# Mutating a minibinder against a Niastella HTH araC/xylS-type domain

The binder covered a mostly helical surface of an HTH araC/xylS-type domain-containing protein from Niastella, where methionines and tyrosines lay among charged and polar side chains.

Target sequence: MKKQTRATTDLEKVVKARDIIDQEFYKPITLEYLSRRVGMSPKKLAIAFPQKYYQSIQKYLIMSRALTGMQLLLETKLPIYEIAWETGYTVTRPFSTMFKKVTGRAPSKWRKVQLSNPPGTIPYIMLDR

Starting minibinder, 63 residues: MTEYEDFLRQLSGNSDDPERQARFASYFSEEELRRIYYAFYGDEDIDGFMSYVSDLKRRYRRR

This is the structural model for those sequences.
């Protein structure tokens, strides 16, 4: 006897899409890729995801990449172009534009300001990677 | 209200532990938290978010 409905399955697929982003944000992620991975049409997924998470798939992905970028800026001396690569950007300029929108500063300036701050400004979780 | 929890989960490295969320939030200035939250959710609830964070930090303030 089948206990599952399409509506229940769709909600589970949206949660799976969020989990994939959480685990794979440093790789290229497209709506088509997510849609294939979860078994939901691109249109339905693009509508359903913000209904549950209050942000678009694109914004959710950008936040994951920005947080990783902050961690790399603080924990490493990698140049900005390499941090862009490590967070899923093929070139530096889109990463820097995104980062400035999120933090209010370009990545190199943000790094300089944060490293001048007293200890304890950086969360242990980000340092403990 | 779930958007506050989802945001803090993401900001804390995908942690569902509210004590870790509070500790993580405490390492960012209020200005930084407002800016990051604004980047994704706009200003429509930002004071509610900051009040939620303040209550969370008070509840799990260290011992």
């Amino acid at each position: 006897m089948k206990k599952q409905t399409r509506a229940t399955t769709d909600l589970e697929k949206v949660v799976k899409a969020r989990d994939i982003i959480d685990q794979e944000f440093y790789k290229p992620i497209t709506l088509e890729y997510l849609s294939r991975r979860v078994g939901m049409s691109p249109k339905k997924l693009a509508i359903a995801f913000p209904q549950k998470y209050y942000q678009s798939i694109q914004k959710y992905l950008i936040m994951s990449r920005a947080l990783t970028g902050m961690q790399l800026l603080l924990e490493t001396k990698l140049p900005i172009y390499e941090i862009a690569w490590e967070t899923g950007y093929t070139v530096t300029r889109p990463f820097s534009t995104m980062f400035k929108k999120v933090t209010g500063r370009a990545p190199s300036k943000w790094r300089k300001v944060q490293l001048s701050n007293p200890p304890g400004t950086i969360p242990y979780i980000m340092l403990d990677r | 209200m779930t958007e506050y929890e989802d945001f803090l989960r993401q900001l804390s490295g995908n942690s569902d532990d509210p004590e870790r969320q509070a500790r993580f939030a405490s390492y960012f200035s209020e200005e930084e938290l407002r800016r990051i939250y604004y980047a994704f959710y706009g200003d429509e609830d930002i004071d509610g978010f900051m009040s939620y964070v303040s209550d969370l930090k008070r509840r799990y303030r260290r011992r």

Nothing was measured in a laboratory: all structures were computed, and each effect was judged from the modelled interface. Each variant was compared with the parent sequence, the best design up to that point. Mutated positions always belong to the binder.

## S to R at position 12, I to M at position 36

Binder S12, in helix 1, had no steady target contact, while I36, in helix 3, rested against target M70 and V102. Mutating both was predicted to destabilize the complex, and the variant was dropped. No reliable binding pose emerged to show which mutation was responsible.

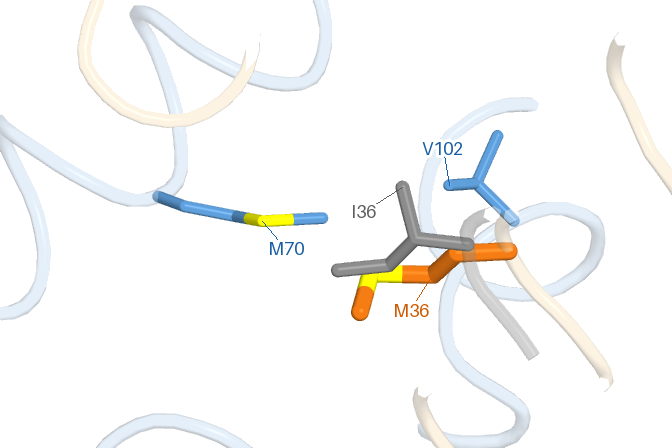
I (gray) to M (orange) at position 36, with target M70 and V102 (blue). Each close-up shows one of several predicted models, with close polar atoms joined by dashes; the text follows the consensus of the predictions, so the two can differ.

## N to Q at position 14

The binder's loop residue N14 lay against target D22. Predicted affinity held steady with glutamine, so the parent sequence stayed. The longer amide only grazed D22, suggesting that close contact here mattered little.

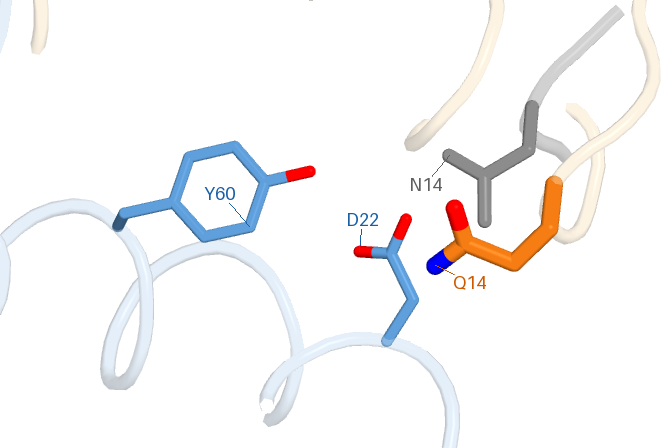
N to Q at position 14, with target D22 and Y60.

## F to W at position 7, N to G at position 14

Binder F7 touched target M63, and binder N14 touched target D22. Predicted affinity decreased, and neither mutation was kept. The binder could not be placed reliably; tryptophan may have crowded the interface, or glycine may have loosened the loop.

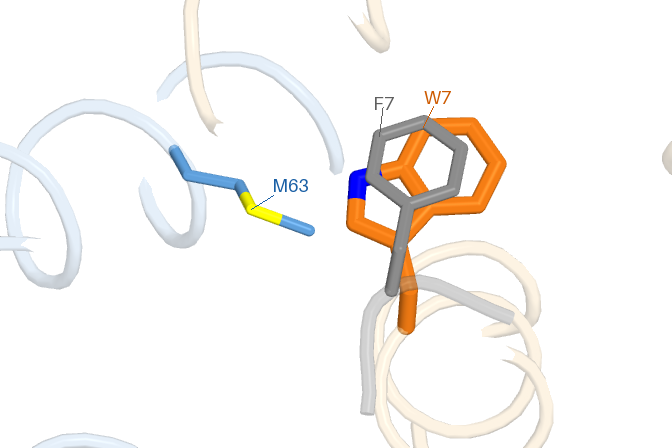
F to W at position 7, with target M63.

## D to R at position 6, E to R at position 44

Binder D6, in helix 1, only brushed target Y53, and the binder's loop residue E44 had no steady partner. The two charge reversals were predicted to stabilize the complex and entered the parent sequence.

In a shifted pose, R6 formed a salt bridge with target D22 and lay against target R18 despite their like charges, while R44 met target Y54. Binder F7 and Q10 also reached target L67. Either arginine, or the repositioning, could explain the gain.

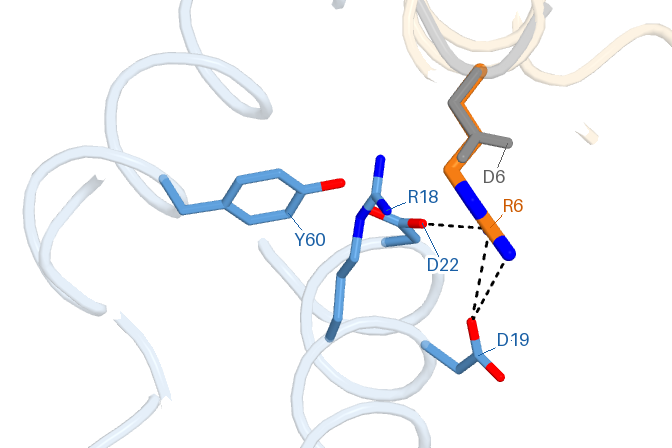
D to R at position 6, with the old binder laid onto the new pose beside target R18, D22 and Y60.

## E to Y at position 3, Q to F at position 10

Binder E3 made a salt bridge with target R18, and binder Q10 hydrogen-bonded to target D22 and S64 while touching L67. With both made aromatic, predicted affinity decreased sharply, and the variant was discarded. No dependable pose remained, perhaps because those polar interactions had been removed.

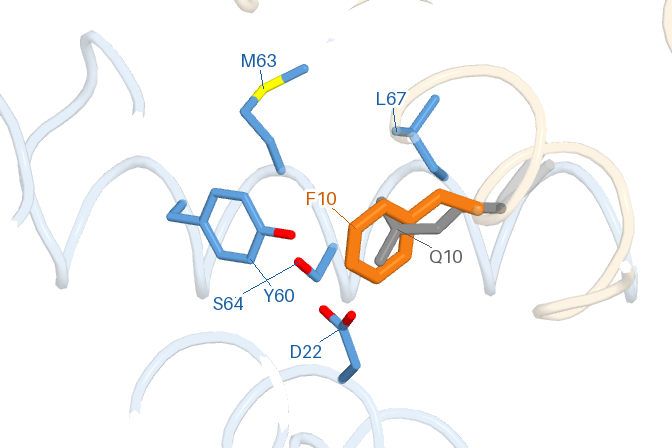
Q to F at position 10, with target D22, S64 and L67.

## F to R at position 24, S to Y at position 26

In binder helix 2, F24 leaned on target Q71 and E75, and S26 on target P119. The pair of mutations was predicted to destabilize the complex and was set aside. R24 gained a salt bridge with target E75 and Y26 met target Y124, so the new contacts did not explain the loss.

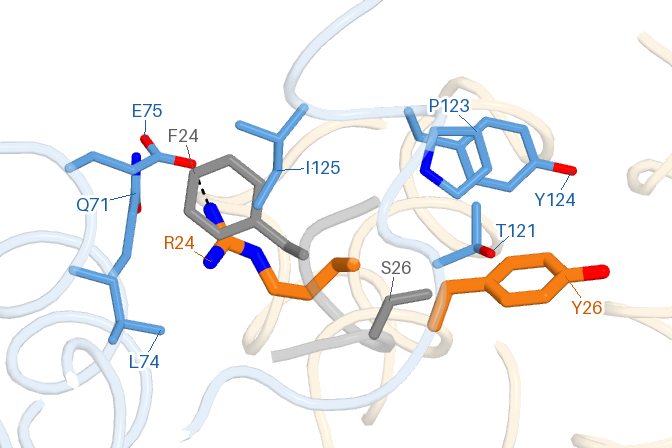
F to R at position 24 and S to Y at position 26, with target Q71, E75 and Y124.

## Q to K at position 10

Binder Q10 hydrogen-bonded to target D22 and S64 and touched L67. Lysine increased predicted affinity and was carried forward.

K10 formed a salt bridge with target D22, kept the bond to S64, and lay along Y60, M63 and L67. Lysine probably suited this mixed site because its hydrocarbon stem could cover nonpolar surface while its charged tip reached the acid.

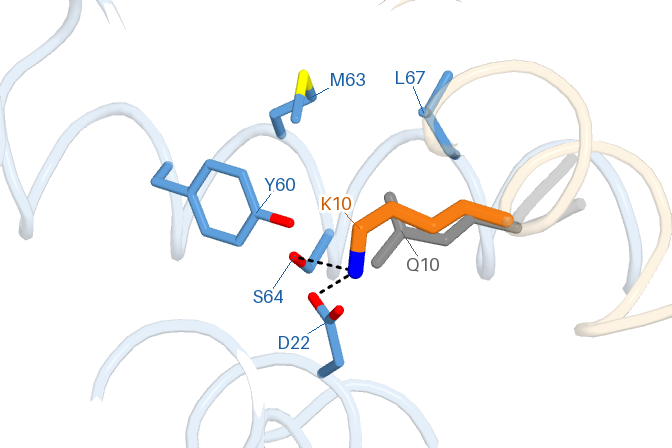
Q to K at position 10, with target D22, Y60, M63, S64 and L67.

## R to K at position 6

Binder R6 rested against target R18. Lysine, which carries the same charge, was predicted to destabilize the complex greatly, so arginine stayed. K6 remained near the positive charge of R18 without packing against it. Arginine's longer reach and flat guanidinium group probably offered something that charge alone could not.

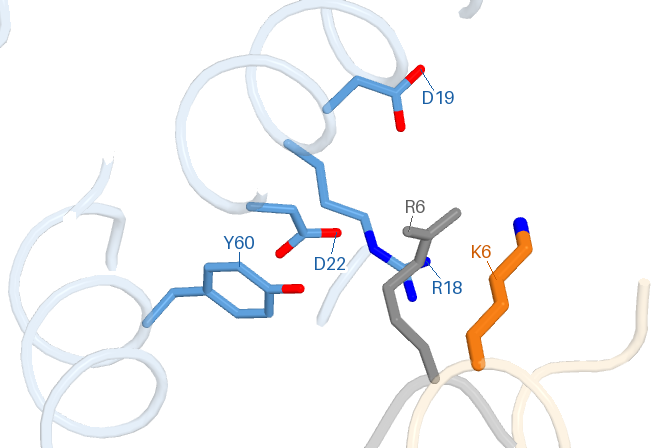
R to K at position 6, with target R18, D22 and Y60.

## R to G at position 35

Binder R35, in helix 3, made no lasting contact with the target. Removing its side chain left predicted affinity essentially unchanged, and the parent sequence was retained. Glycine found no partner either, as expected of a position contributing little to this pose.

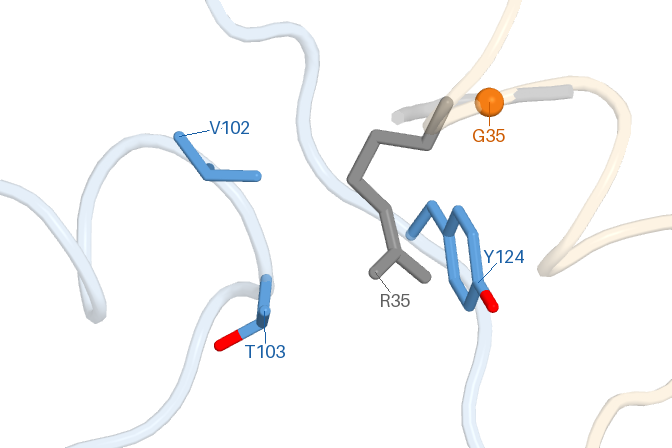
R to G at position 35, with target V102, T103 and Y124.

## S to Y at position 12, S to N at position 29

Binder S12 skimmed target Q71, and binder S29 skimmed target P119 and G120. A large decrease in predicted affinity ruled this variant out. Y12 hydrogen-bonded to target E75, while N29 had no steady partner. The pose shifted, separating binder F7 and L11 from target M63 and M70, which may have cost more than the new bond supplied.

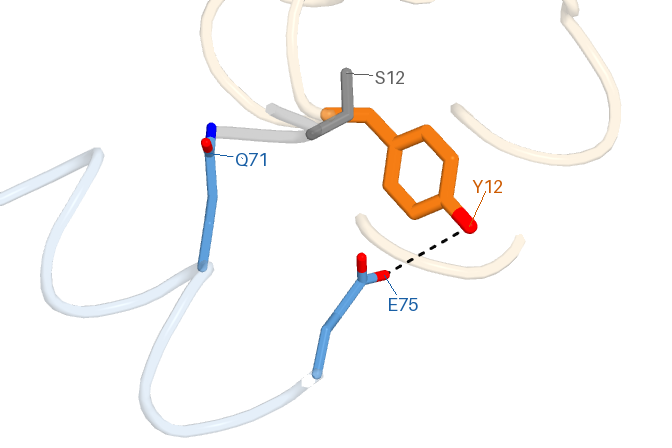
S to Y at position 12, with target Q71 and E75.

## R to S at position 6, Y to F at position 52

Binder R6 lay against target R18, whereas Y52, in binder helix 4, had no regular target contact. Predicted affinity decreased steeply, and both mutations were dropped. Neither new residue engaged the target. Losing arginine was the likelier cause, given the lysine result, although position 52 was not tested alone.

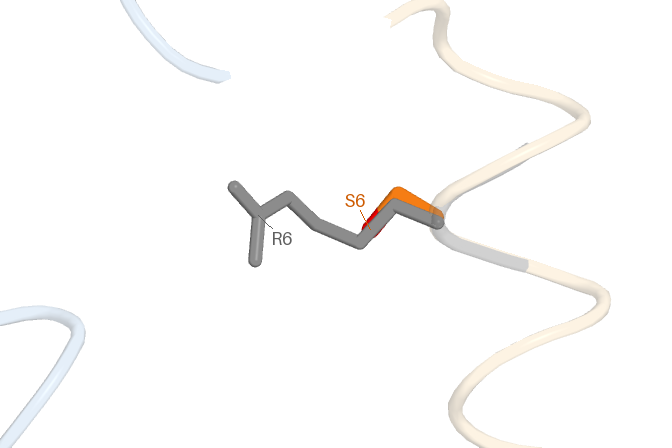
R to S at position 6, with the old binder laid onto the new pose and no target residue near enough to draw.

## F to I at position 7

Binder F7 covered target M63 and L67. Isoleucine was predicted to destabilize the complex and was not adopted. I7 only just reached L67, and the pose moved. The shorter, branched side chain apparently could not fill the space of the ring.

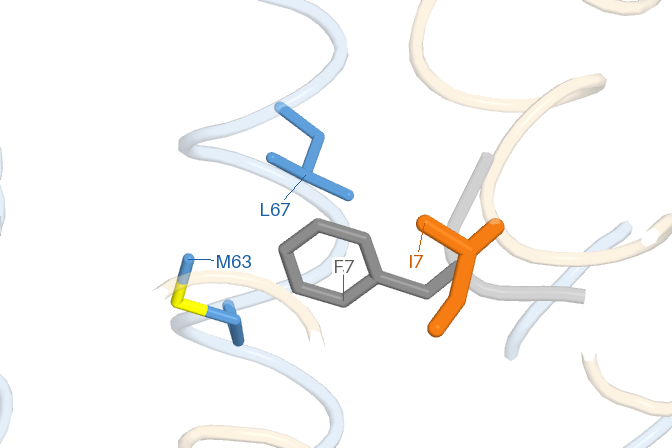
F to I at position 7, with target M63 and L67.

## K to I at position 10, F to G at position 40

Binder K10 bonded to target D22 and S64 and lay along Y60, M63 and L67. Binder F40 nestled among target K59, I62, M63 and V102. Predicted affinity was about the same after both mutations, and the parent sequence stood.

I10 settled against target L67 and T68, while G40 kept only glancing contacts. The contacts did not explain why so much could be lost so cheaply; opposing effects may have cancelled.

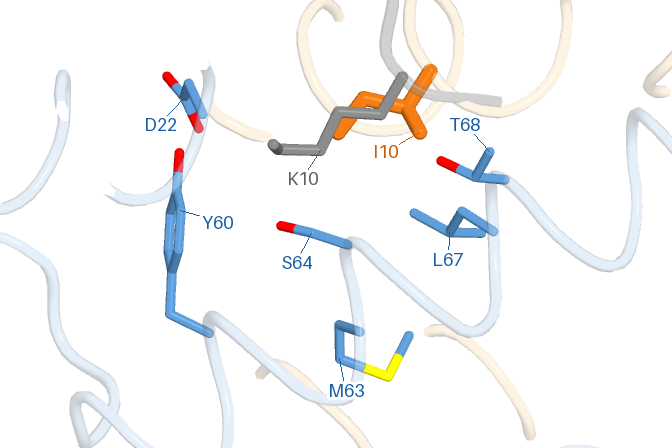
K to I at position 10, with target D22, S64, L67 and T68.

## R to K at position 6, Y to N at position 27

Binder R6 touched target R18, and binder Y27 touched target L74. This combination was predicted to destabilize the complex severely and was rejected. N27 still reached L74, but K6 had no steady contact. Lysine had been very costly alone, so it could account for the result.

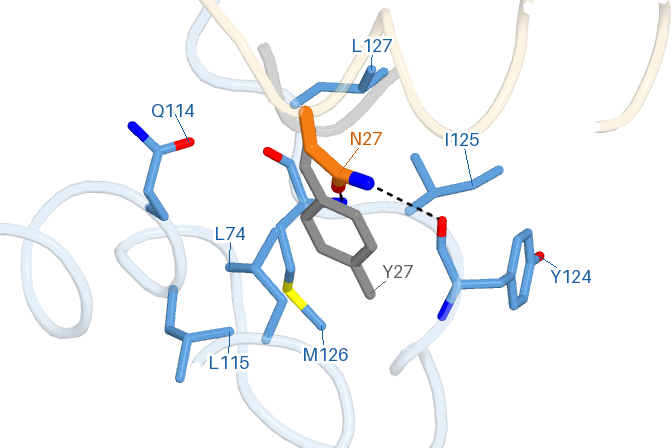
Y to N at position 27, with target L74, Q114 and L115.

## E to L at position 3, F to L at position 40

Binder E3 lay on target Y53, and binder F40 sat among target K59, I62, M63 and V102. The two leucines decreased predicted affinity greatly and were not kept. In a shifted pose, L3 met target Y54, and L40 retained only target M63. Reduced packing may have contributed, but the earlier variant with glycine at position 40 was tolerated, so size alone was no explanation.

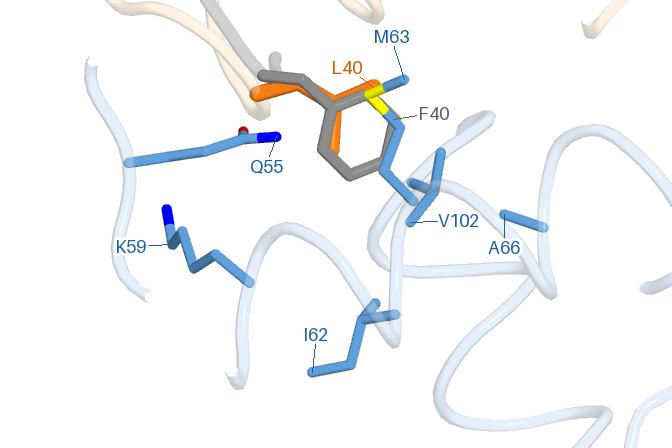
F to L at position 40, with target K59, I62, M63 and V102.

## T to A at position 2, F to M at position 24

Binder T2 had no steady partner, while F24 contacted target Q71, L74 and E75. Predicted affinity increased greatly, and both mutations joined the parent sequence.

A2 made no steady contact, and M24 kept the ring's partners. Target Q114 exchanged its hydrogen bond with binder E32 for a backbone hydrogen bond with binder Y27. Flexible methionine may have let helix 2 settle better, though neither mutation was tested alone.

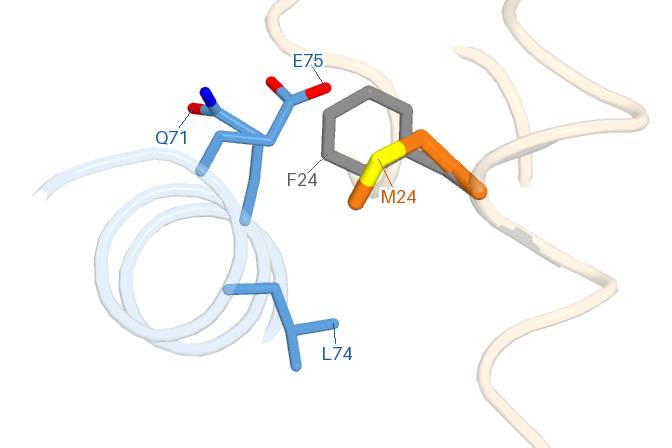
F to M at position 24, with target Q71, L74 and E75.

## E to P at position 3, A to V at position 39

Binder E3 now rested on target Y54, and binder A39 shared a backbone hydrogen bond with target K59. The mutations were predicted to stabilize the complex, and both were kept.

P3 and V39 preserved those contacts. Binder R6 moved from target R18 and D22 onto Y60, and binder F40 gained a backbone hydrogen bond with target Q55. Proline may have stiffened the start of helix 1, but valine could equally have contributed.

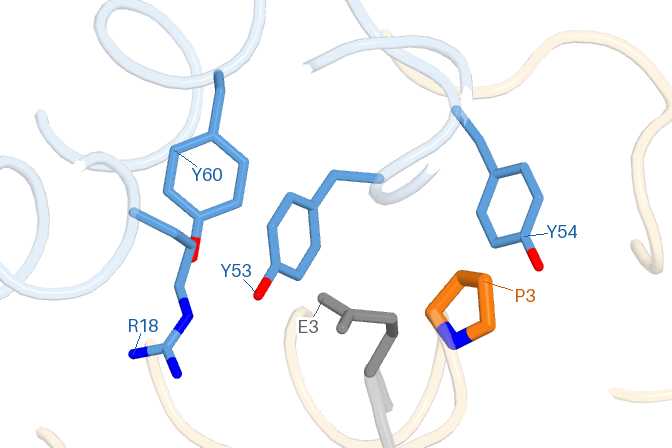
E to P at position 3, with target R18, Y53, Y54 and Y60.

## E to Q at position 32, I to V at position 36

In binder helix 3, E32 grazed target Q114, and I36 pressed on target M70. The variant made no appreciable difference to predicted affinity and was not carried forward. Q32 hydrogen-bonded to Q114 and V36 still met M70, suggesting that these conservative changes largely preserved the fit.

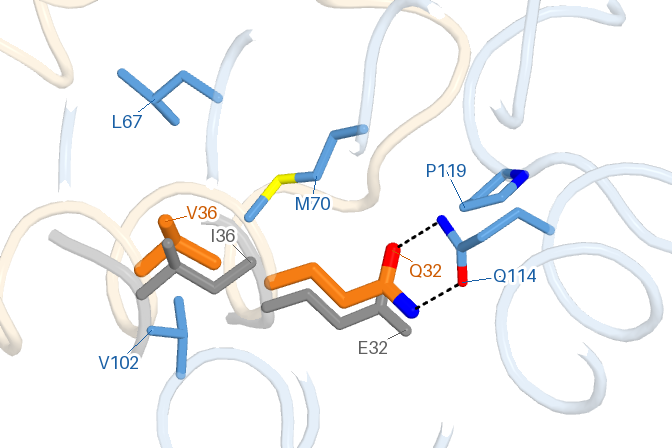
I to V at position 36 and E to Q at position 32, with target M70 and Q114.

## The resulting design

The best design carried A2, P3, R6, K10, M24, V39 and R44, and its predicted affinity was far above that of the start, with a confidently modelled interface.

Final sequence: MAPYERFLRKLSGNSDDPERQARMASYFSEEELRRIYYVFYGDRDIDGFMSYVSDLKRRYRRR

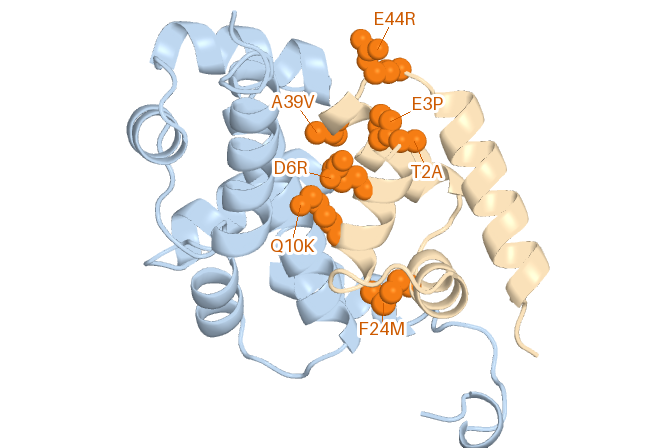
The final complex, with the target pale blue, the binder pale orange and the mutated side chains as orange spheres.

## What this target wants from a binder

In binder helix 1, single mutations gave the clearest evidence. The predictions favored arginine at position 6, near target R18 and Y60, and phenylalanine at position 7, against target L67. At position 10 they favored lysine over glutamine, pairing a charge for target D22 with a stem for nearby nonpolar residues.

Elsewhere, the favored design covered target M70 and L74 with hydrophobic binder residues L11, M24, Y27, F28 and I36. Binder F40 lay against target I62, M63 and V102, while binder P3, Y41 and R44 gathered around target Y54. These preferences were less certain, resting on paired mutations or contacts alone.

The predictions argued against lysine at position 6 and isoleucine at position 7 and, more tentatively, against bulky residues at position 12. They also gave no reason to pursue a new salt bridge or hydrogen bond for its own sake, since variants that added one to target E75 still lost predicted affinity.